Mutations in a minibinder directed at a DSBA oxidoreductase

The target is the DSBA oxidoreductase of Aminomonas paucivorans.

Target sequence: MYFDFCCPYCYLAQGYLTRMREGTPLEVEWVPWEIAPETPPGGTRRPWRGLDRLRGMGEPVDRPFADLAFTPHTREALQAVEHAKPSGRADALVERLFRGFFAEGRDLGDRKTLLRLAEEAGMERVGLGEALDRGTHLPTLVANDRRAEEELHLEVVPSFLRGGRLLLAGSTTLTFPEFREAFPRLLP

Starting binder, 86 residues: NPERYPFRVKQYDEVLETAQELLDSGKMSEEDRAALIEIRDEATSLFNDIVNSTSDEELRRAKIAFAYLLQSQLYNFLMELKEKYS

Predicted structure:
């Protein structure tokens, strides 16, 4: 699944997957794709609009939306996902960071906040902080962005692929009923 | 040049038309009106970045930024306003 933490439909899709994957063999690889790289390091300070529609979509899967006053710079949060993969913490981290921003209004672009949320997801704080300082995962993020845009020609997040083939674009399955109907396309 | 515009140019024109109809209606609160103008103007600025791009990289990034604002906020807000004031 190609995603970014500033995308509300990625947050909803994470909730839909949590509900539907239970009791199935489905494994999800979270592939960071920075869709708003122009966002300054302090984020974009404009209140969100359209939250009532999003709240309606999140209710069936317990994915609430706070009154969002900004859009975070997500680059370090996306690096944290790559850092979590070797230890098997990516699923827990992705959920915790999505809830941290969308449900709690926390700034994923703030290093101290990001490290605390990652620790709550079971990650080791010091090792993550060192990887972020060094930019250890930046080459992987650049490669992910390039592959999404130039090789796969993806137009939207979330995008669900297997073996380089697009199975489902989340923009066509915005509600839980729509996602449930389409979910068999994701199964092996 | 159609090749320089996103495949959503027609969809964007429909969104702008709907936004203008709401703005012209005189039914909206001052707060909702100001908020719609702000996000519409941001979407228009991003669309102009598409039109004015000078490289494939600039065009690609402008398309993604425009699609993100349109899908994540402007469309949803517009649908809420239509329901509230129509």
């Amino acid at each position: 699944m190609y995603f970014d933490f500033c995308c509300p439909y990625c947050y909803l899709a994470q909730g839909y997957l949590t509900r539907m994957r239970e009791g199935t063999p489905l494994e999800v690889e979270w592939v960071p794709w920075e869709i708003a790289p122009e966002t300054p390091p302090g984020g974009t300070r404009r209140p969100w609009r359209g939250l009532d529609r999003l709240r309606g979509m999140g209710e069936p899967v317990d994915r609430p939306f706070a009154d969002l006053a900004f859009t975070p710079h997500t680059r370090e949060a996306l690096q944290a996902v790559e850092h979590a993969k070797p230890s098997g913490r990516a699923d827990a981290l992705v959920e915790r960071l999505f809830r941290g921003f969308f449900a709690e209004g926390r700034d994923l672009g703030d290093r101290k906040t990001l490290l605390r949320l990652a620790e709550e997801a079971g990650m080791e704080r010091v090792g993550l902080g060192e990887a972020l300082d060094r930019g250890t995962h930046l080459p992987t993020l650049v490669a992910n962005d390039r592959r999404a845009e130039e090789e796969l020609h993806l137009e939207v997040v979330p995008s669900f692929l297997r073996g380089g083939r697009l199975l489902l674009a989340g923009s066509t399955t915005l509600t839980f009923p729509e996602f449930r109907e389409a979910f068999p396309r994701l199964l092996p | 040049n159609p090749e320089r515009y996103p495949f959503r140019v027609k969809q964007y024109d429909e969104v702008l038309e709907t936004a203008q109809e709401l703005l012209d209606s005189g039914k909206m609160s001052e707060e909702d009106r100001a908020a719609l103008i702000e996000i519409r103007d941001e979407a228009t600025s991003l669309f102009n970045d598409i039109v004015n791009s000078t490289s494939d990289e600039e065009l690609r990034r402008a398309k993604i930024a425009f699609a993100y604002l349109l899908q994540s906020q402007l469309y949803n807000f517009l649908m809420e306003l239509k329901e509230k004031y129509s």

All structures and binding outcomes described here come from computation, not from measurement.

The first trial makes the mutation I64H in the binder's third helix, and the variant is predicted to bind more tightly than the starting design. Ile64 rests against the target's Ile35 and Glu149. Histidine keeps the contact with Ile35, extends to Trp33 and Pro37, and hydrogen bonds to the Ile35 backbone and to Glu149. Its broader fit against this target loop may account for the gain. The variant becomes the reference, the best design so far, on which the next mutation is made.

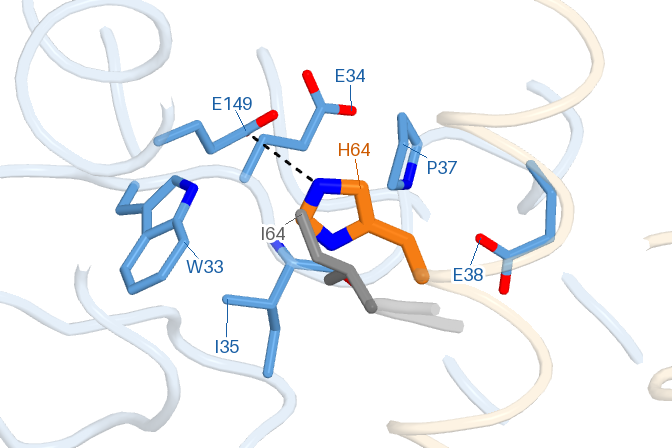
I64H beside the target's Trp33, Ile35, Pro37 and Glu149, with the old side chain gray, the new one orange and target residues blue. Each close-up shows one of several predicted models, with close polar atoms joined by dashes; the text follows the consensus of the predictions, so the two can differ.

The predicted outcome of E80Q is no real change in binding. Glu80, late in the third helix, hydrogen bonds to the target backbone from Leu51 to Arg53 but lies near the like charge of Asp52. Glutamine removes that charge and keeps the bonds to Asp52 and Arg53, giving up the one to Leu51. The effects may offset each other, and Glu80 stays.

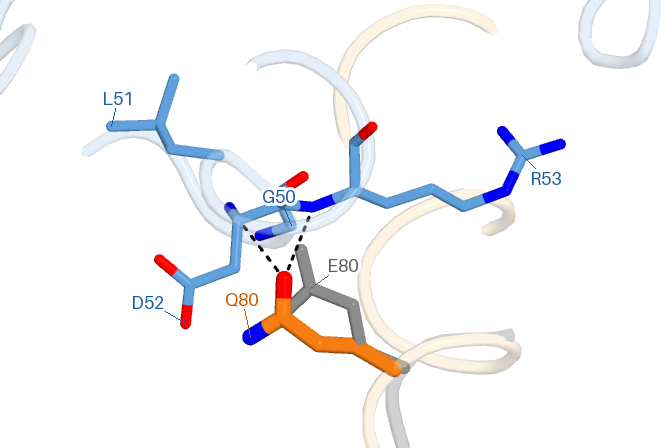
E80Q with the target's Gly50, Leu51, Asp52 and Arg53.

The modelled interaction is essentially unaffected by R4Q. Arg4, in a loop near the binder's amino terminus, only grazes the target's Glu155, and glutamine is just as loosely associated with Gly170 and Ser171. The position appears peripheral, and the reference stands.

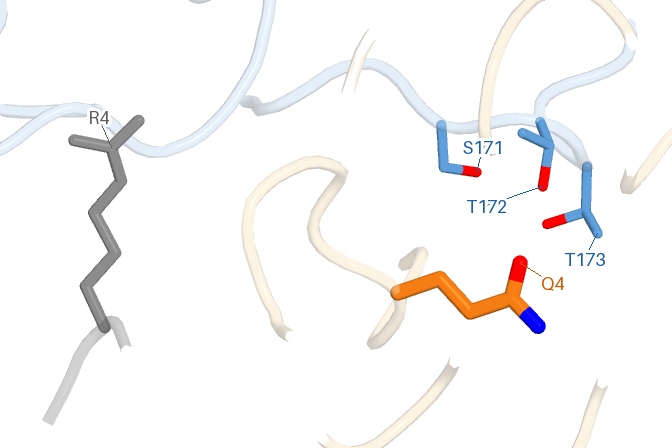
R4Q near the target's Ser171, Thr172 and Thr173, with the old binder superposed on the new pose.

The I39L variant is expected to be as good a binder as the reference. Both isomers lie against the target's Arg49 from the second helix, suggesting that this contact is indifferent to where the side chain branches. Ile39 is retained.

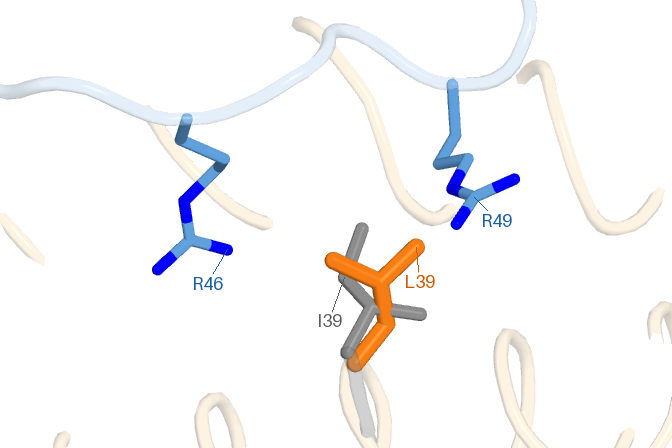
I39L with the target's Arg46 and Arg49.

The computed affinity conferred by L69Y roughly equals that of the reference. Leu69, in the third helix, hardly reaches the target's Arg46, whereas the larger tyrosine settles against it. Meanwhile the binder's Glu42 loses its salt bridge to that arginine, so one contact may simply replace another. The mutation is not adopted.

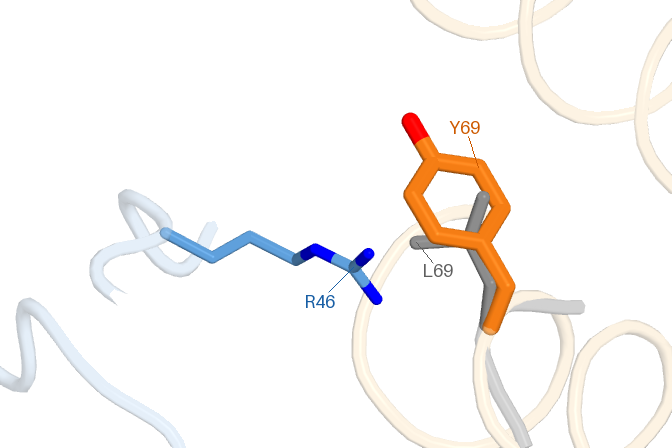
L69Y with the target's Arg46.

The N76H variant is predicted to bind more tightly than the reference. Asn76, in the third helix, sits against the target's Gly50, Arg53 and Leu54 and hydrogen bonds to Tyr9 and Arg53. Histidine preserves the packing and the bond to Tyr9, but trades the bond to Arg53 for one to the Arg49 backbone. Nearby, the binder's Tyr68 gains a hydrogen bond to the target's Thr71, and the binder's Gln71 moves its hydrogen bonding from Tyr9 to the Val157 backbone. The ring probably fills the site better while remaining polar. N76H joins the reference.

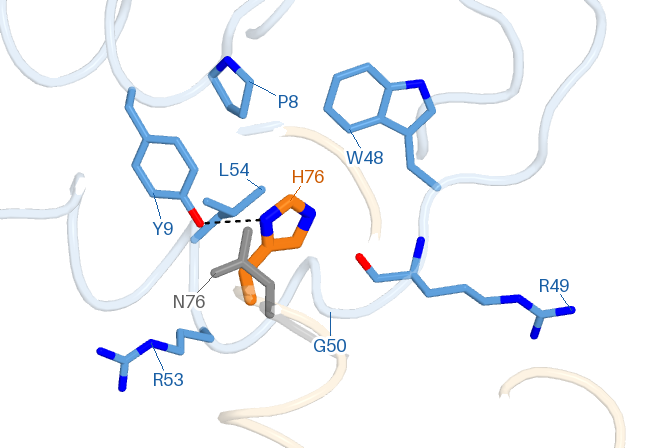
N76H among the target's Tyr9, Arg49, Gly50, Arg53 and Leu54.

P6L brings no real change in predicted binding. Pro6, in the first helix, leans on the target's Glu155, while leucine finds no lasting partner. The contact seems dispensable, but nothing is gained and proline stays.

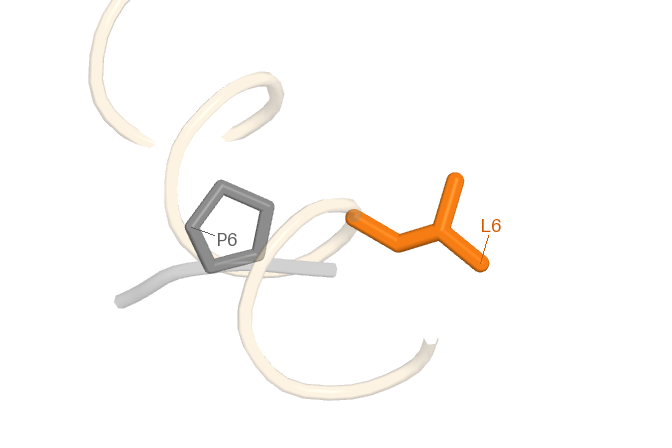
P6L, with the old binder superposed on the new pose and no target residue near enough to draw.

The modelled interaction suffers greatly with Q71L. In the third helix, the binder's Gln71 lies against the target's Tyr9 and hydrogen bonds to the backbone of Val157. Leucine holds no stable contact, and the binder takes up a different pose. A branched hydrocarbon cannot satisfy backbone polar groups and may fit this site poorly, although the shift in pose makes the cause hard to isolate. The mutation is discarded.

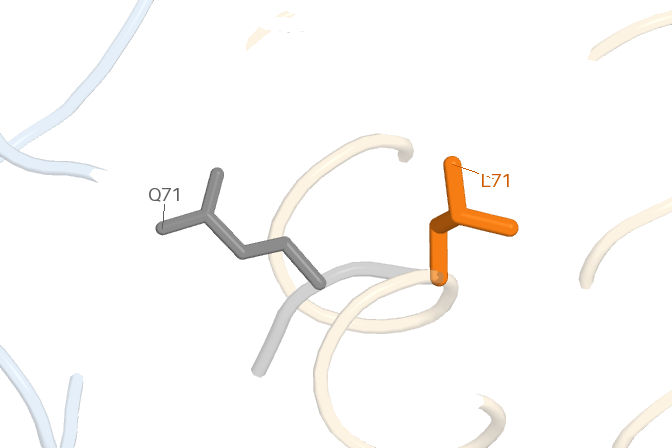
Q71L, with the old binder superposed on the new pose and no target residue close enough to show.

The A35G variant is expected to bind about as well as the reference. Removing the methyl group from this second-helix position leaves only a glancing contact with the target's Arg49, which now forms a salt bridge with the binder's Glu38. The new pairing may compensate for the lost packing. Ala35 is kept.

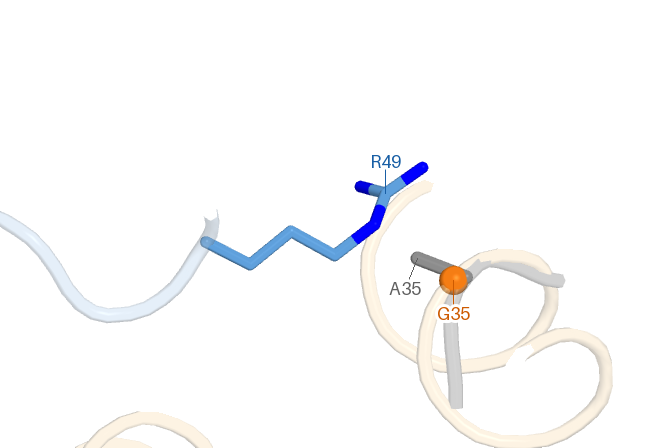
A35G with the target's Arg49.

The predicted affinity conferred by Y75F matches that of the reference. Tyr75, in the third helix, contacts the target's Thr173, and phenylalanine contacts Leu174 instead, so the hydroxyl appears unnecessary. The binder's Gln71 also loses its bond to Val157 at no evident cost, which suggests that this bond alone does not explain the Q71L result. The reference is unchanged.

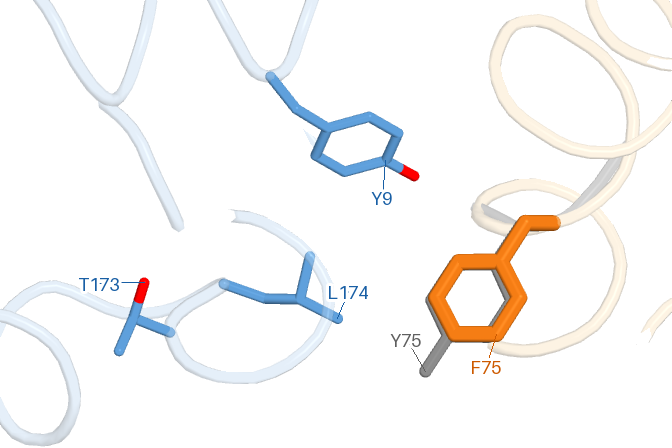
Y75F with the target's Tyr9, Thr173 and Leu174.

The F77A variant is computed to bind about as tightly as the reference. From the third helix, Phe77 covers the target's Arg49 and Gly50, while alanine touches only Arg49. The binder's Glu42 switches its salt bridge from Arg46 to Arg49. Despite its size, the ring seems to contribute little that cannot be replaced, but its removal offers no advantage and Phe77 remains.

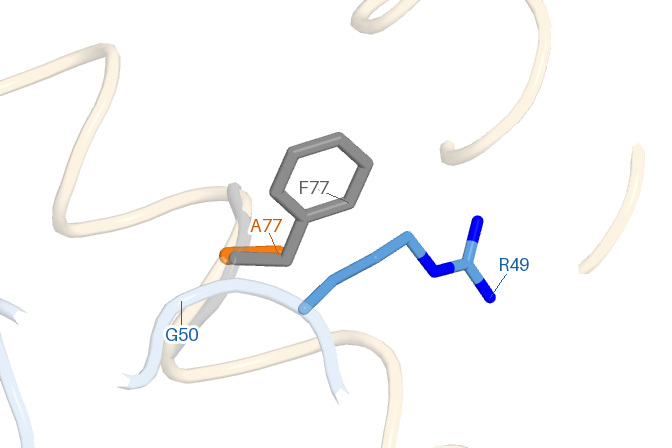
F77A with the target's Arg49 and Gly50.

The outcome of E42M is a loss of predicted binding. Glu42, in the second helix, forms a salt bridge with the target's Arg46, and methionine can only lie against that residue. An acid probably suits the neighborhood of Arg46 and Arg49 better than a neutral chain does. Since the bridge also disappears in L69Y without penalty, the charge may matter more than the particular pairing. Glu42 is retained.

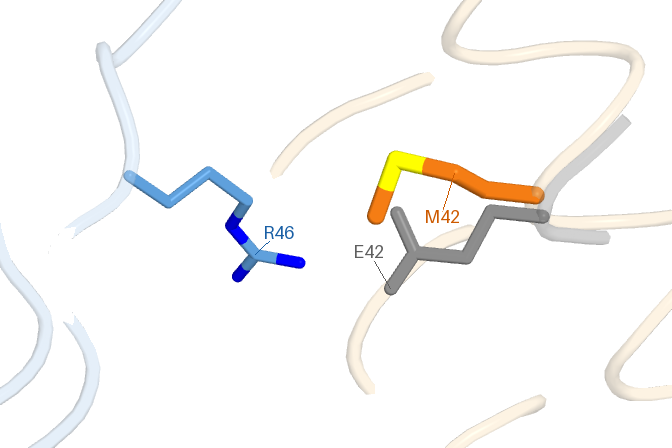
E42M with the target's Arg46.

With Q11R, the modelled interaction is much as before. Gln11, in the first helix, has no persistent contact with the target, and the longer arginine just brushes Gly170. The added charge finds no acidic partner there, and the mutation is not carried forward.

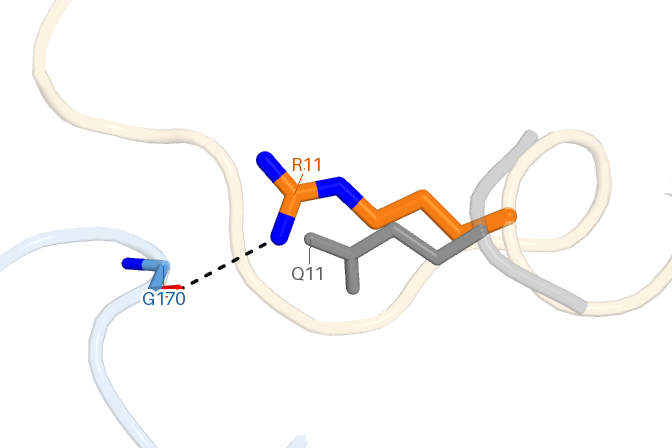
Q11R with the target's Gly170.

The R8E variant is predicted to be as good a binder as the reference. Arg8, also in the first helix, lies against the target's Glu155 and Val156, and glutamate loses both contacts. Elsewhere the binder's Arg61 gains a salt bridge to the target's Glu38, and its Gln71 bonds to the Glu155 backbone. These adjustments may absorb the charge reversal. Arg8 stays.

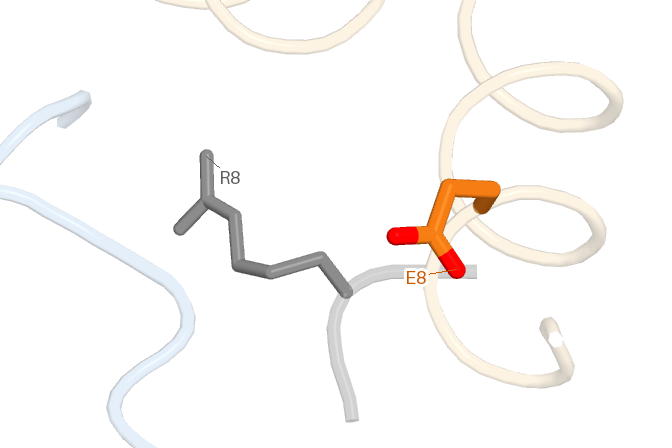
R8E, with the old binder superposed on the new pose and no target residue within drawing range.

The computed affinity conferred by K63I exceeds that of the reference. Neither lysine nor isoleucine at this third-helix position makes a steady contact with the target, so direct contacts do not explain the gain. Elsewhere, the binder's Phe7 reaches the target's Val156, Arg8 forms a salt bridge with Glu155, and Ile39 returns to Arg49, while Arg60 loses a bridge to Asp145. Isoleucine might act indirectly, through the packing of the binder's own helices. K63I enters the reference.

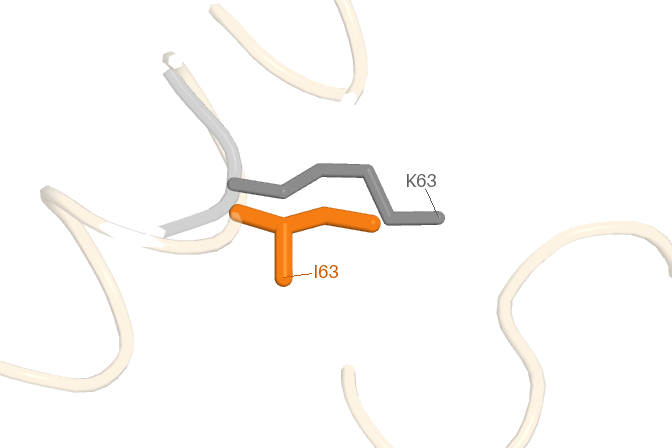
K63I, with no target residue near enough to draw.

The H64M variant is expected to bind about as tightly as the reference. Methionine keeps the packing against the target's Ile35 and Pro37 but forms neither of the histidine's hydrogen bonds, to the Ile35 backbone and Glu149. Those bonds therefore seem optional. What histidine and methionine share, and the original isoleucine lacks, is contact with Pro37, so reach and shape may be what count. His64 is kept.

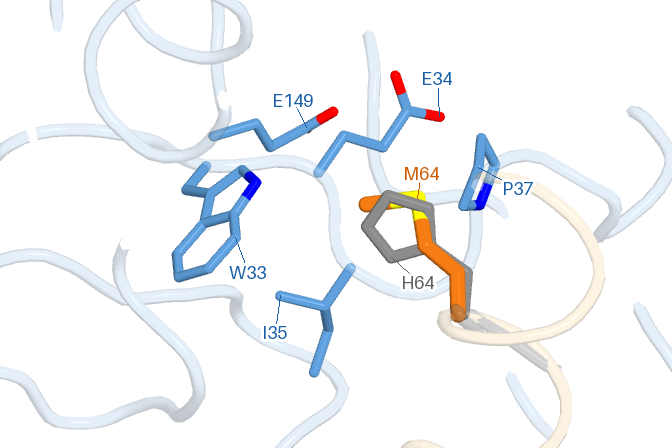
H64M with the target's Trp33, Ile35, Pro37 and Glu149.

The best design overall is K63I/I64H/N76H. It is predicted to bind far better than the starting design, and its interface is modelled with confidence.

Final sequence: NPERYPFRVKQYDEVLETAQELLDSGKMSEEDRAALIEIRDEATSLFNDIVNSTSDEELRRAIHAFAYLLQSQLYHFLMELKEKYS

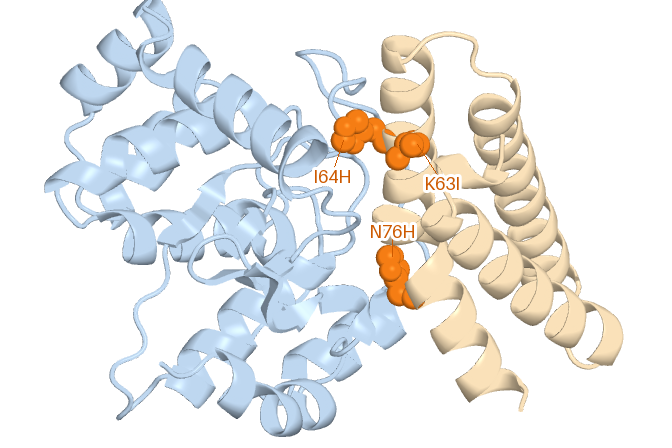
The final complex, with the target pale blue, the binder pale orange and the side chains changed by K63I/I64H/N76H as orange spheres.

For this target, the predictions favor an interface carried by the binder's third helix. Position 64 does well with a side chain that spans the target's Ile35 and Pro37, whether histidine or methionine. At position 76, histidine is preferred to asparagine, packing against Gly50, Arg53 and Leu54 while hydrogen bonding to Tyr9 and the Arg49 backbone. Position 71 favors glutamine beside the target's Tyr9 and Val157. The binder's Tyr68 also makes extensive contact, around the target's Cys6, Ile35 and Ala36, but is untested by mutation. Away from direct contact, isoleucine is favored over lysine at position 63, for reasons that remain uncertain.

On the second helix, the predictions favor an acid at position 42, facing the target's Arg46. The changes to avoid are the exchange of polar side chains for hydrophobic ones at position 42 and, above all, at position 71. The substitutions tried at binder positions 4, 6, 8, 11, 35, 39, 69, 75, 77 and 80 leave predicted binding about the same, so a contact added or lost there is a poor guide to whether a design improves.